Q: The target is a flavodoxin-like domain-containing protein: MKILVAYASKYGATQGIAERIGDVLRRRGLEADVVRCKDVDDATEYDAYVVGSAAYMFRWRKDARKFVRRNQDVLVSHPVWLFSSGPVGTDKLDAKGHDVLAGAEPKEFAEFEAAISPRGMQVFFGAFQLEKLRGVDRMAKWAPAEAMPVGDFRDWAAIEAWAGSIADELGAPAGRA

The starting minibinder is: MSSKKELIKYLLEQAKKYKEKGDEEAEDIVLQMLSYLARKFPGEFGDFYEEVFKEVDERFFSD

Co-folded model of the target and the binder:
């Protein structure tokens, strides 16, 4: 069984999440290709799909949206999982007491649930690394102390557990039963 | 105009510049900052939120 893990975000936290999902699937004996959405040559060559994107202002990046739209016929007829990344910090609740991950669900999740009937959808915490913005050091004058938490907030145990559940559902060896 | 509104305008211009240069990493990071500000400060960001979201959506997601 061959799985495509397609992601939108050339750098940063989403690529790392996609790569870790691929690694878990491979450790479970599945063949997995981890490819940027814009670099997928032929999406019809796979038996199952994991599609993920960084989300900003509650929307996926356009490359991920275009990938799903372009391949909707094959995706709707195969097992598909969606993931999104974006939230940073250690707080699980926002200032109003609401779940941060639930509040970061991209609009595309509802849209694609209707269009391609994914088997699961998940939001993950991301990462924010200021050193990659050296050309924007001048923004520090404008980004006071209430600016973003800096660091890697990805919950690798949650990511690996989610990828393991995908492998389980795809009939990876019954040793997990 | 509040200092947060000025910061948001500045960040939007930086995201546009990075997109035009093809610097996807810098663009992503600036968009993360905008998304965080919109979520963290809804009271002060609220009236401005719809205008910022509309411009971000039109510039970065409607291509």
């Amino acid at each position: 069984m061959k799985i495509l893990v397609a992601y939108a975000s050339k750098y940063g936290a989403t690529q790392g999440i996609a790569e870790r999902i691929g690694d878990v699937l491979r450790r479970r004996g599945l063949e997995a290709d981890v490819v940027r959405c814009k670099d997928v040559d032929d999406a019809t060559e796979y038996d199952a799909y994991v599609v993920g994107s960084a989300a900003y202002m509650f929307r996926w990046r356009k490359d991920a949206r275009k990938f799903v739209r372009r391949n909707q016929d094959v995706l709707v007829s195969h097992p598909v999982w969606l993931f999104s990344s974006g939230p940073v910090g250690t707080d699980k609740l926002d200032a109003k007491g609401h779940d941060v991950l639930a509040g970061a669900e991209p609009k595309e999740f509802a849209e694609f649930e209707a269009a391609i009937s994914p088997r699961g959808m998940q939001v993950f915490f991301g990462a924010f690394q200021l050193e990659k913005l050296r050309g924007v050091d001048r923004m520090a004058k404008w980004a006071p102390a209430e600016a973003m938490p800096v660091g890697d907030f990805r919950d690798w145990a949650a990511i690996e557990a989610w990828a393991g559940s995908i492998a389980d559902e795809l009939g990876a060896p019954a040793g997990r039963a | 105009m509040s200092s947060k509104k000025e910061l948001i305008k500045y960040l939007l211009e930086q995201a546009k510049k990075y997109k035009e240069k093809g610097d996807e990493e810098a663009e992503d990071i600036v968009l993360q900052m905008l998304s965080y500000l919109a979520r963290k400060f809804p009271g002060e960001f609220g009236d401005f939120y719809e205008e910022v979201f509309k411009e971000v959506d039109e510039r970065f997601f409607s291509d």

A: Every structure and binding effect discussed here is computed, not measured.

Q: What is L31I predicted to do to binding?

A: Predicted binding is essentially unchanged, so the starting design remains the baseline. Leucine and isoleucine at this helix 2 position both rest against target Y56, which apparently accepts either hydrophobic shape.

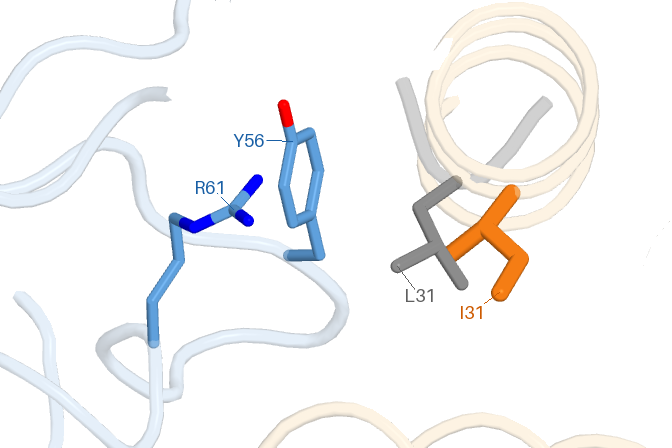
L31I beside target Y56 and R61, with the old side chain gray, the new one orange and target residues blue. Here and below, any dashes link polar atoms that lie close in one sampled model; a bond that most other predictions lack is treated as absent in the text.

Q: Would you class Q14Y/E24W/S35D as enhancing, reducing or neutral for predicted affinity?

A: Neutral, and the baseline stays. The new aromatics find partners, binder Y14 on target V136 and M139, and binder W24 on target K10. Binder D35 keeps serine's hydrogen bond to the target M57 backbone. The added contacts bring no net benefit.

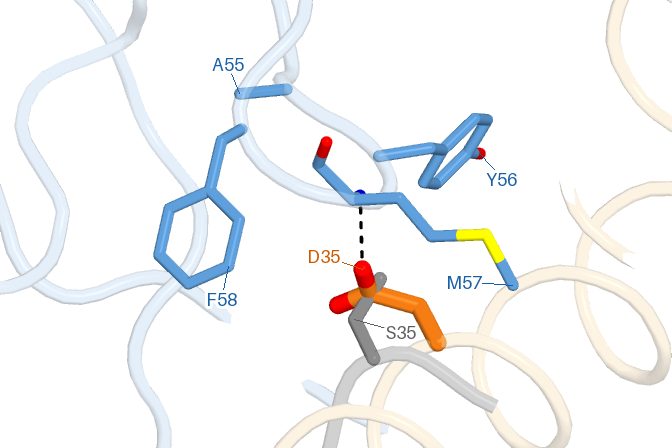
S35D with target A55, Y56, M57 and F58.

Q: Is Y36T expected to bind more strongly than the baseline?

A: No, about equally, so it is not kept. The helix 2 tyrosine lies against target V88, A147, M148 and P149, which threonine only grazes. The contacts don't explain why that loss is tolerated.

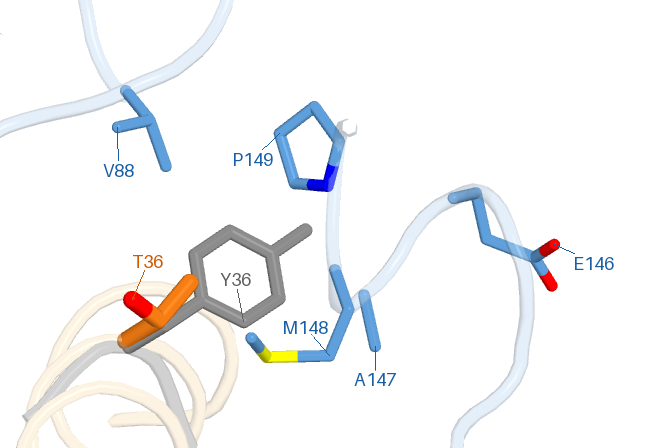
Y36T with target V88, A147, M148 and P149.

Q: What consequence does E27R have?

A: Predicted binding becomes stronger, and this candidate becomes the baseline. The helix 2 glutamate only brushes target R61, and arginine has no lasting partner. The benefit may be indirect: binder R39 now meets target D94 and hydrogen-bonds to the target V88 backbone, while binder Y10 reaches target W142.

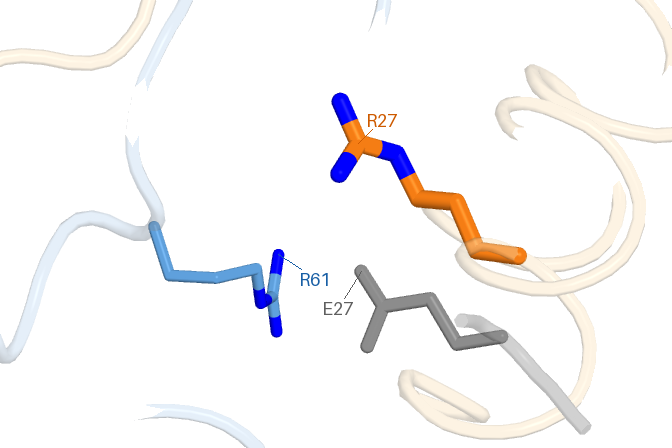
E27R with target R61.

Q: How would you classify R39I/K40M/G43E?

A: As affinity-enhancing in the prediction, and all three carry forward. In helix 2, position 39 trades arginine's contacts with target V88, D94 and V100 for isoleucine's with the hydrophobic F58, P87 and A104. Position 40 gives up a salt bridge to target D91, instead touching V100 and making a backbone hydrogen bond with A95. In helix 3, binder E43 pairs with target K96, where glycine had no partner.

Covering nonpolar surface plausibly helps, but the binder also repositions, and no single substitution can be credited.

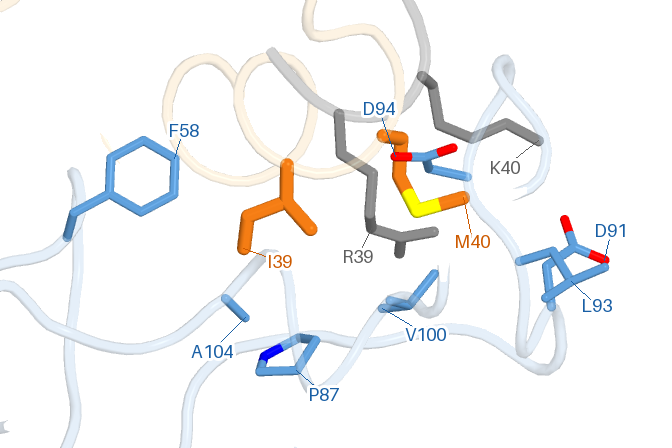
R39I/K40M with target F58, P87, D91, V100 and A104.

Q: Is Y18F/I29A/P42G a stronger binder than this baseline?

A: No, it is predicted to be weaker and is dropped. Binder position 18 loses target M139, position 42 loses target D94, and position 29 moves from target V136 to L133 as the binder shifts. Smaller side chains and a more flexible start to helix 3 may both cost something.

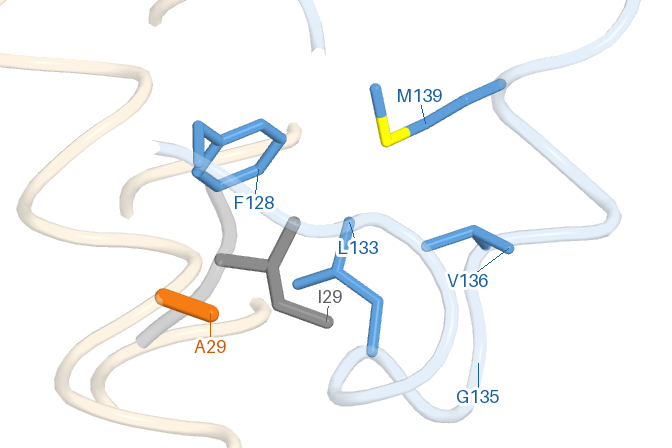
I29A with target F128, L133, V136 and M139.

Q: How does S35E/F53Y/R59P affect binding?

A: Modelled binding weakens, so the baseline stands. Binder E35 adds a hydrogen bond to the target F58 backbone, and position 53 leaves target R59 for K107 and the M57 backbone. Binder position 59 has no regular partner before or after, but proline may disturb helix 3.

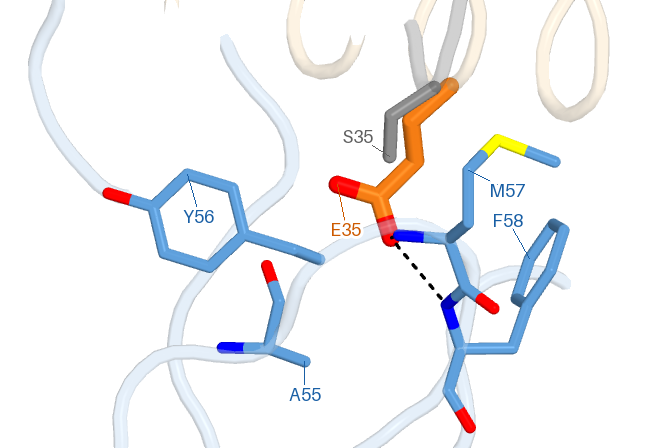
S35E with target A55, Y56, M57 and F58.

Q: Is D28L enhancing, reducing or neutral?

A: Neutral for predicted affinity, and not adopted. This helix 2 position exchanges a salt bridge with target K10 for nonpolar contact with target Y56, perhaps a roughly even trade.

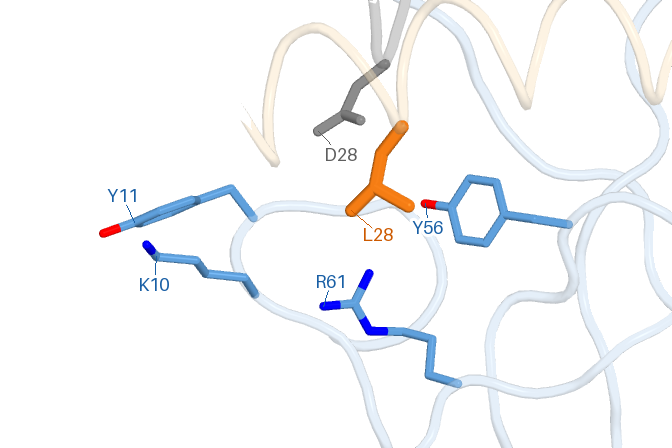
D28L with target K10, Y11, Y56 and R61.

Q: Does I29S/M33I/D63H bind more tightly than the baseline?

A: No, computed binding is weaker, and it is set aside. Binder M33 spans target P144, A147 and M148, whereas isoleucine reaches only M148. Serine at 29 leaves target V136 for L133 and the R134 backbone. The binder's terminal histidine loses aspartate's salt bridge to target R61, though also a nearby like charge. Reduced hydrophobic contact from helix 2 is one possible cause.

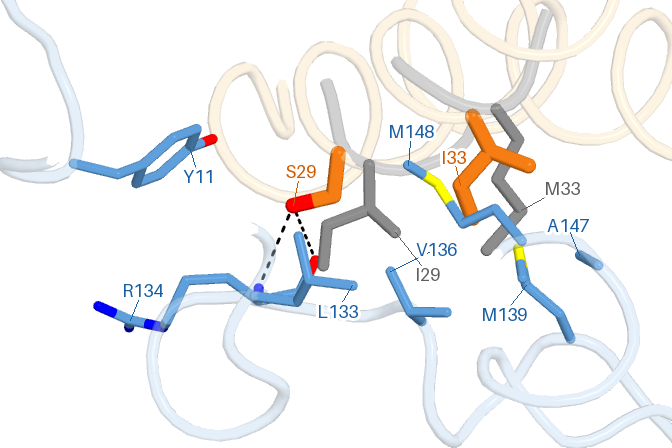
I29S/M33I with target L133, R134, V136, A147 and M148.

Q: What does F60E do to binding?

A: Predicted binding is about the same, and phenylalanine stays. Its ring in helix 3 touches target Y56, while glutamate finds no stable partner. New contacts elsewhere, such as binder F53 against target F58, may compensate.

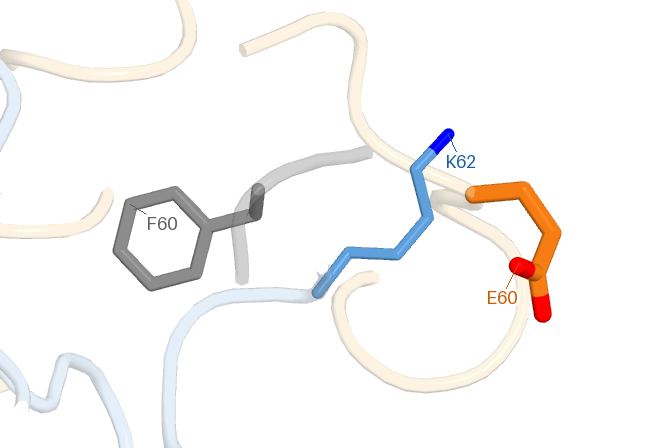
F60E near target K62, with the old binder overlaid on the new pose.

Q: Which class does E43L fall into?

A: Neutral in the prediction, leaving the baseline unchanged. Leucine lies along target K96 instead of forming a salt bridge with it, suggesting that this charge pair is dispensable.

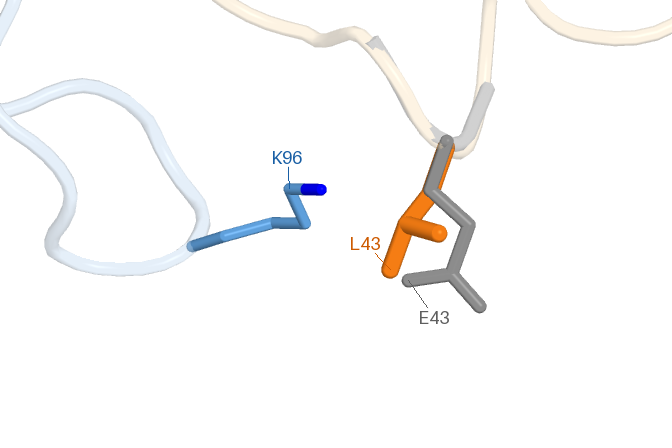
E43L with target K96.

Q: Is I29T/I39R/P42S stronger than the baseline?

A: No, it is predicted to bind far more weakly and is discarded. Arginine at 39 loses the target's F58, P87 and A104 patch without regaining its earlier partners. Binder S42 loses proline's contact with target D94, and the binder shifts. Binder T29 still touches target V136 and adds F128 and K132. The vacated patch is a plausible cause, though not an isolated one.

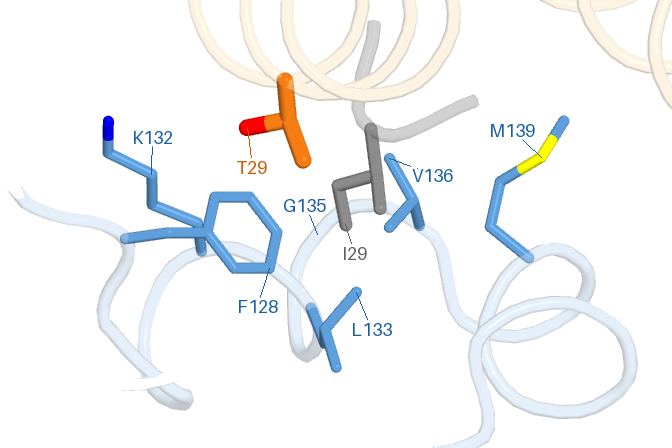
I29T with target F128, K132, L133 and V136.

Q: What is the consequence of Y36V?

A: Predicted binding becomes far weaker, so tyrosine stays. Valine retains target V88 and M148 but loses A147 and P149, and the binder moves. Since the similarly small threonine is tolerated in the starting design, reliance on the large ring seems to depend on the surrounding interface.

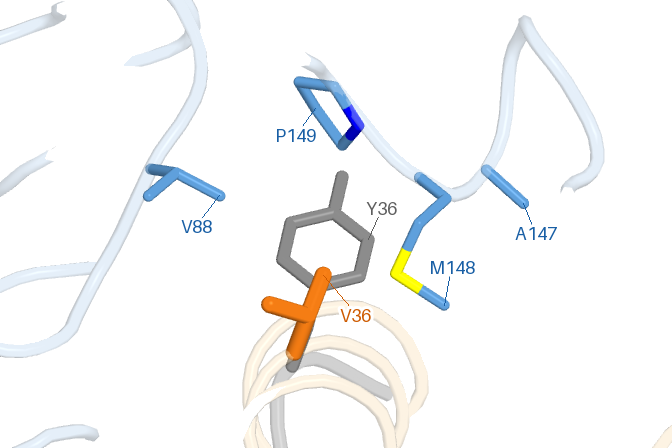
Y36V with target V88, A147, M148 and P149.

Q: How would you class Y49G?

A: Neutral for modelled affinity, and not retained. Glycine removes helix 3's tyrosine contact with target M57 and F58. The binder resettles, and a new salt bridge from its D28 to target R61 may help offset the loss.

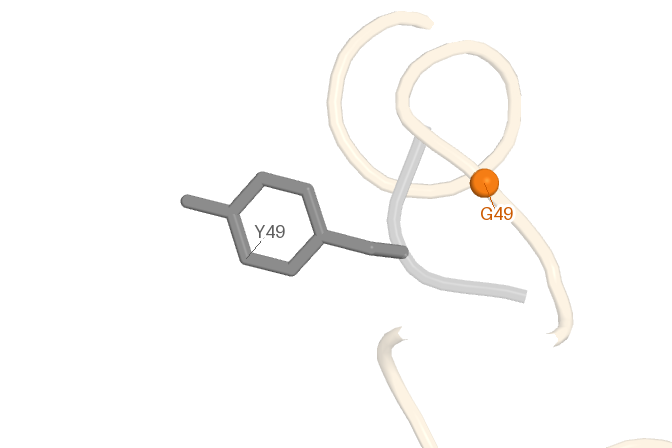
Y49G, with the old binder overlaid on the new pose and no target residue near enough to draw.

Q: Is K5E/M40K/E43I a stronger binder than the baseline?

A: No, it is expected to be weaker, and the baseline holds. Binder position 5 has no steady target contact either way. Lysine at 40 regains the salt bridge to target D91 but loses V100, while isoleucine at 43 touches target K96 without pairing charges. Because E43L is neutral, suspicion falls on M40K, though that is only an inference.

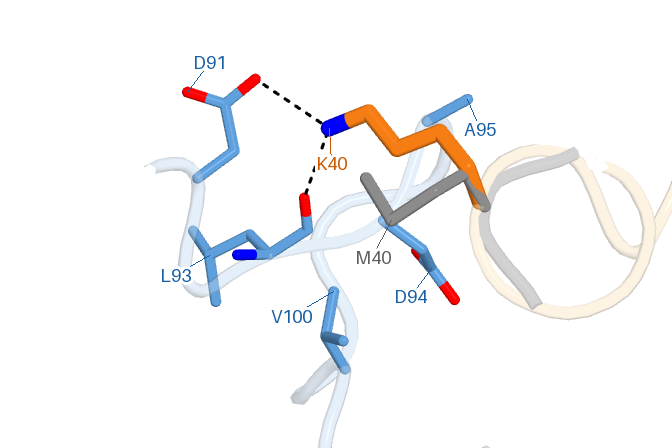
M40K with target D91, L93, A95 and V100.

Q: What effect does E6K/I29V/F61L have?

A: Predicted binding becomes stronger, and all three are kept. Binder V29 sits against target F128 and L133 rather than V136. In helix 3, binder L61 preserves contacts with target Y56, R59 and K62, while a backbone hydrogen bond moves from target R61 to R65. Position 6, in helix 1, has no lasting target partner in either form. A better hydrophobic fit is possible, but the contributions cannot be separated.

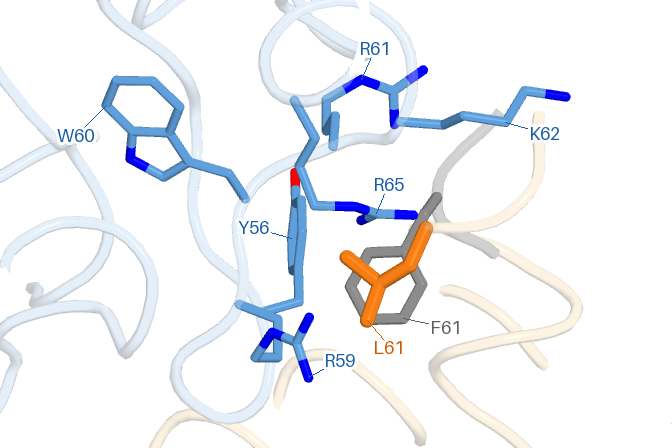
F61L with target Y56, R59, R61, K62 and R65.

Q: Which design is best overall?

A: The one carrying E6K/E27R/I29V/R39I/K40M/G43E/F61L, with a confidently modelled interface and far stronger predicted binding than the start: MSSKKKLIKYLLEQAKKYKEKGDEEARDVVLQMLSYLAIMFPEEFGDFYEEVFKEVDERFLSD

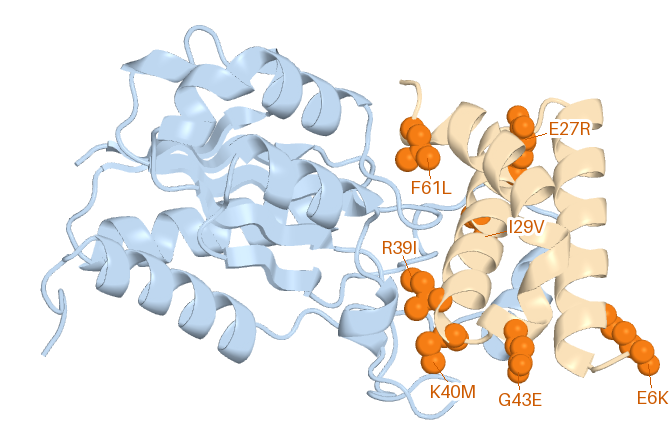
The final complex, with the target pale blue, the binder pale orange and side chains that differ from the start as orange spheres.

Q: What does this target want from a binder?

A: The predictions favor a largely hydrophobic face on helix 2: valine at 29 against target F128 and L133, methionine at 33 and tyrosine at 36 around target A147 and M148, isoleucine at 39 on target F58, P87 and A104, and methionine at 40 on target V100. Most of these preferences come from grouped substitutions. Polar contacts accompany them, with binder S35 hydrogen-bonding to the target M57 backbone, and binder E25 and D28 pairing with target R134 and K10. Arginine at 27 is favored despite lacking a steady contact.

Helix 3 covers target Y56 through R59 with nonpolar and aromatic side chains, including binder F53 and L61, although the rings at 49 and 60 are individually dispensable.

The predictions argue against shrinking binder Y36 in the improved interface. Less certainly, they disfavor alanine or polar residues at 29, isoleucine at 33, positive charges at 39 or 40, and proline at 59.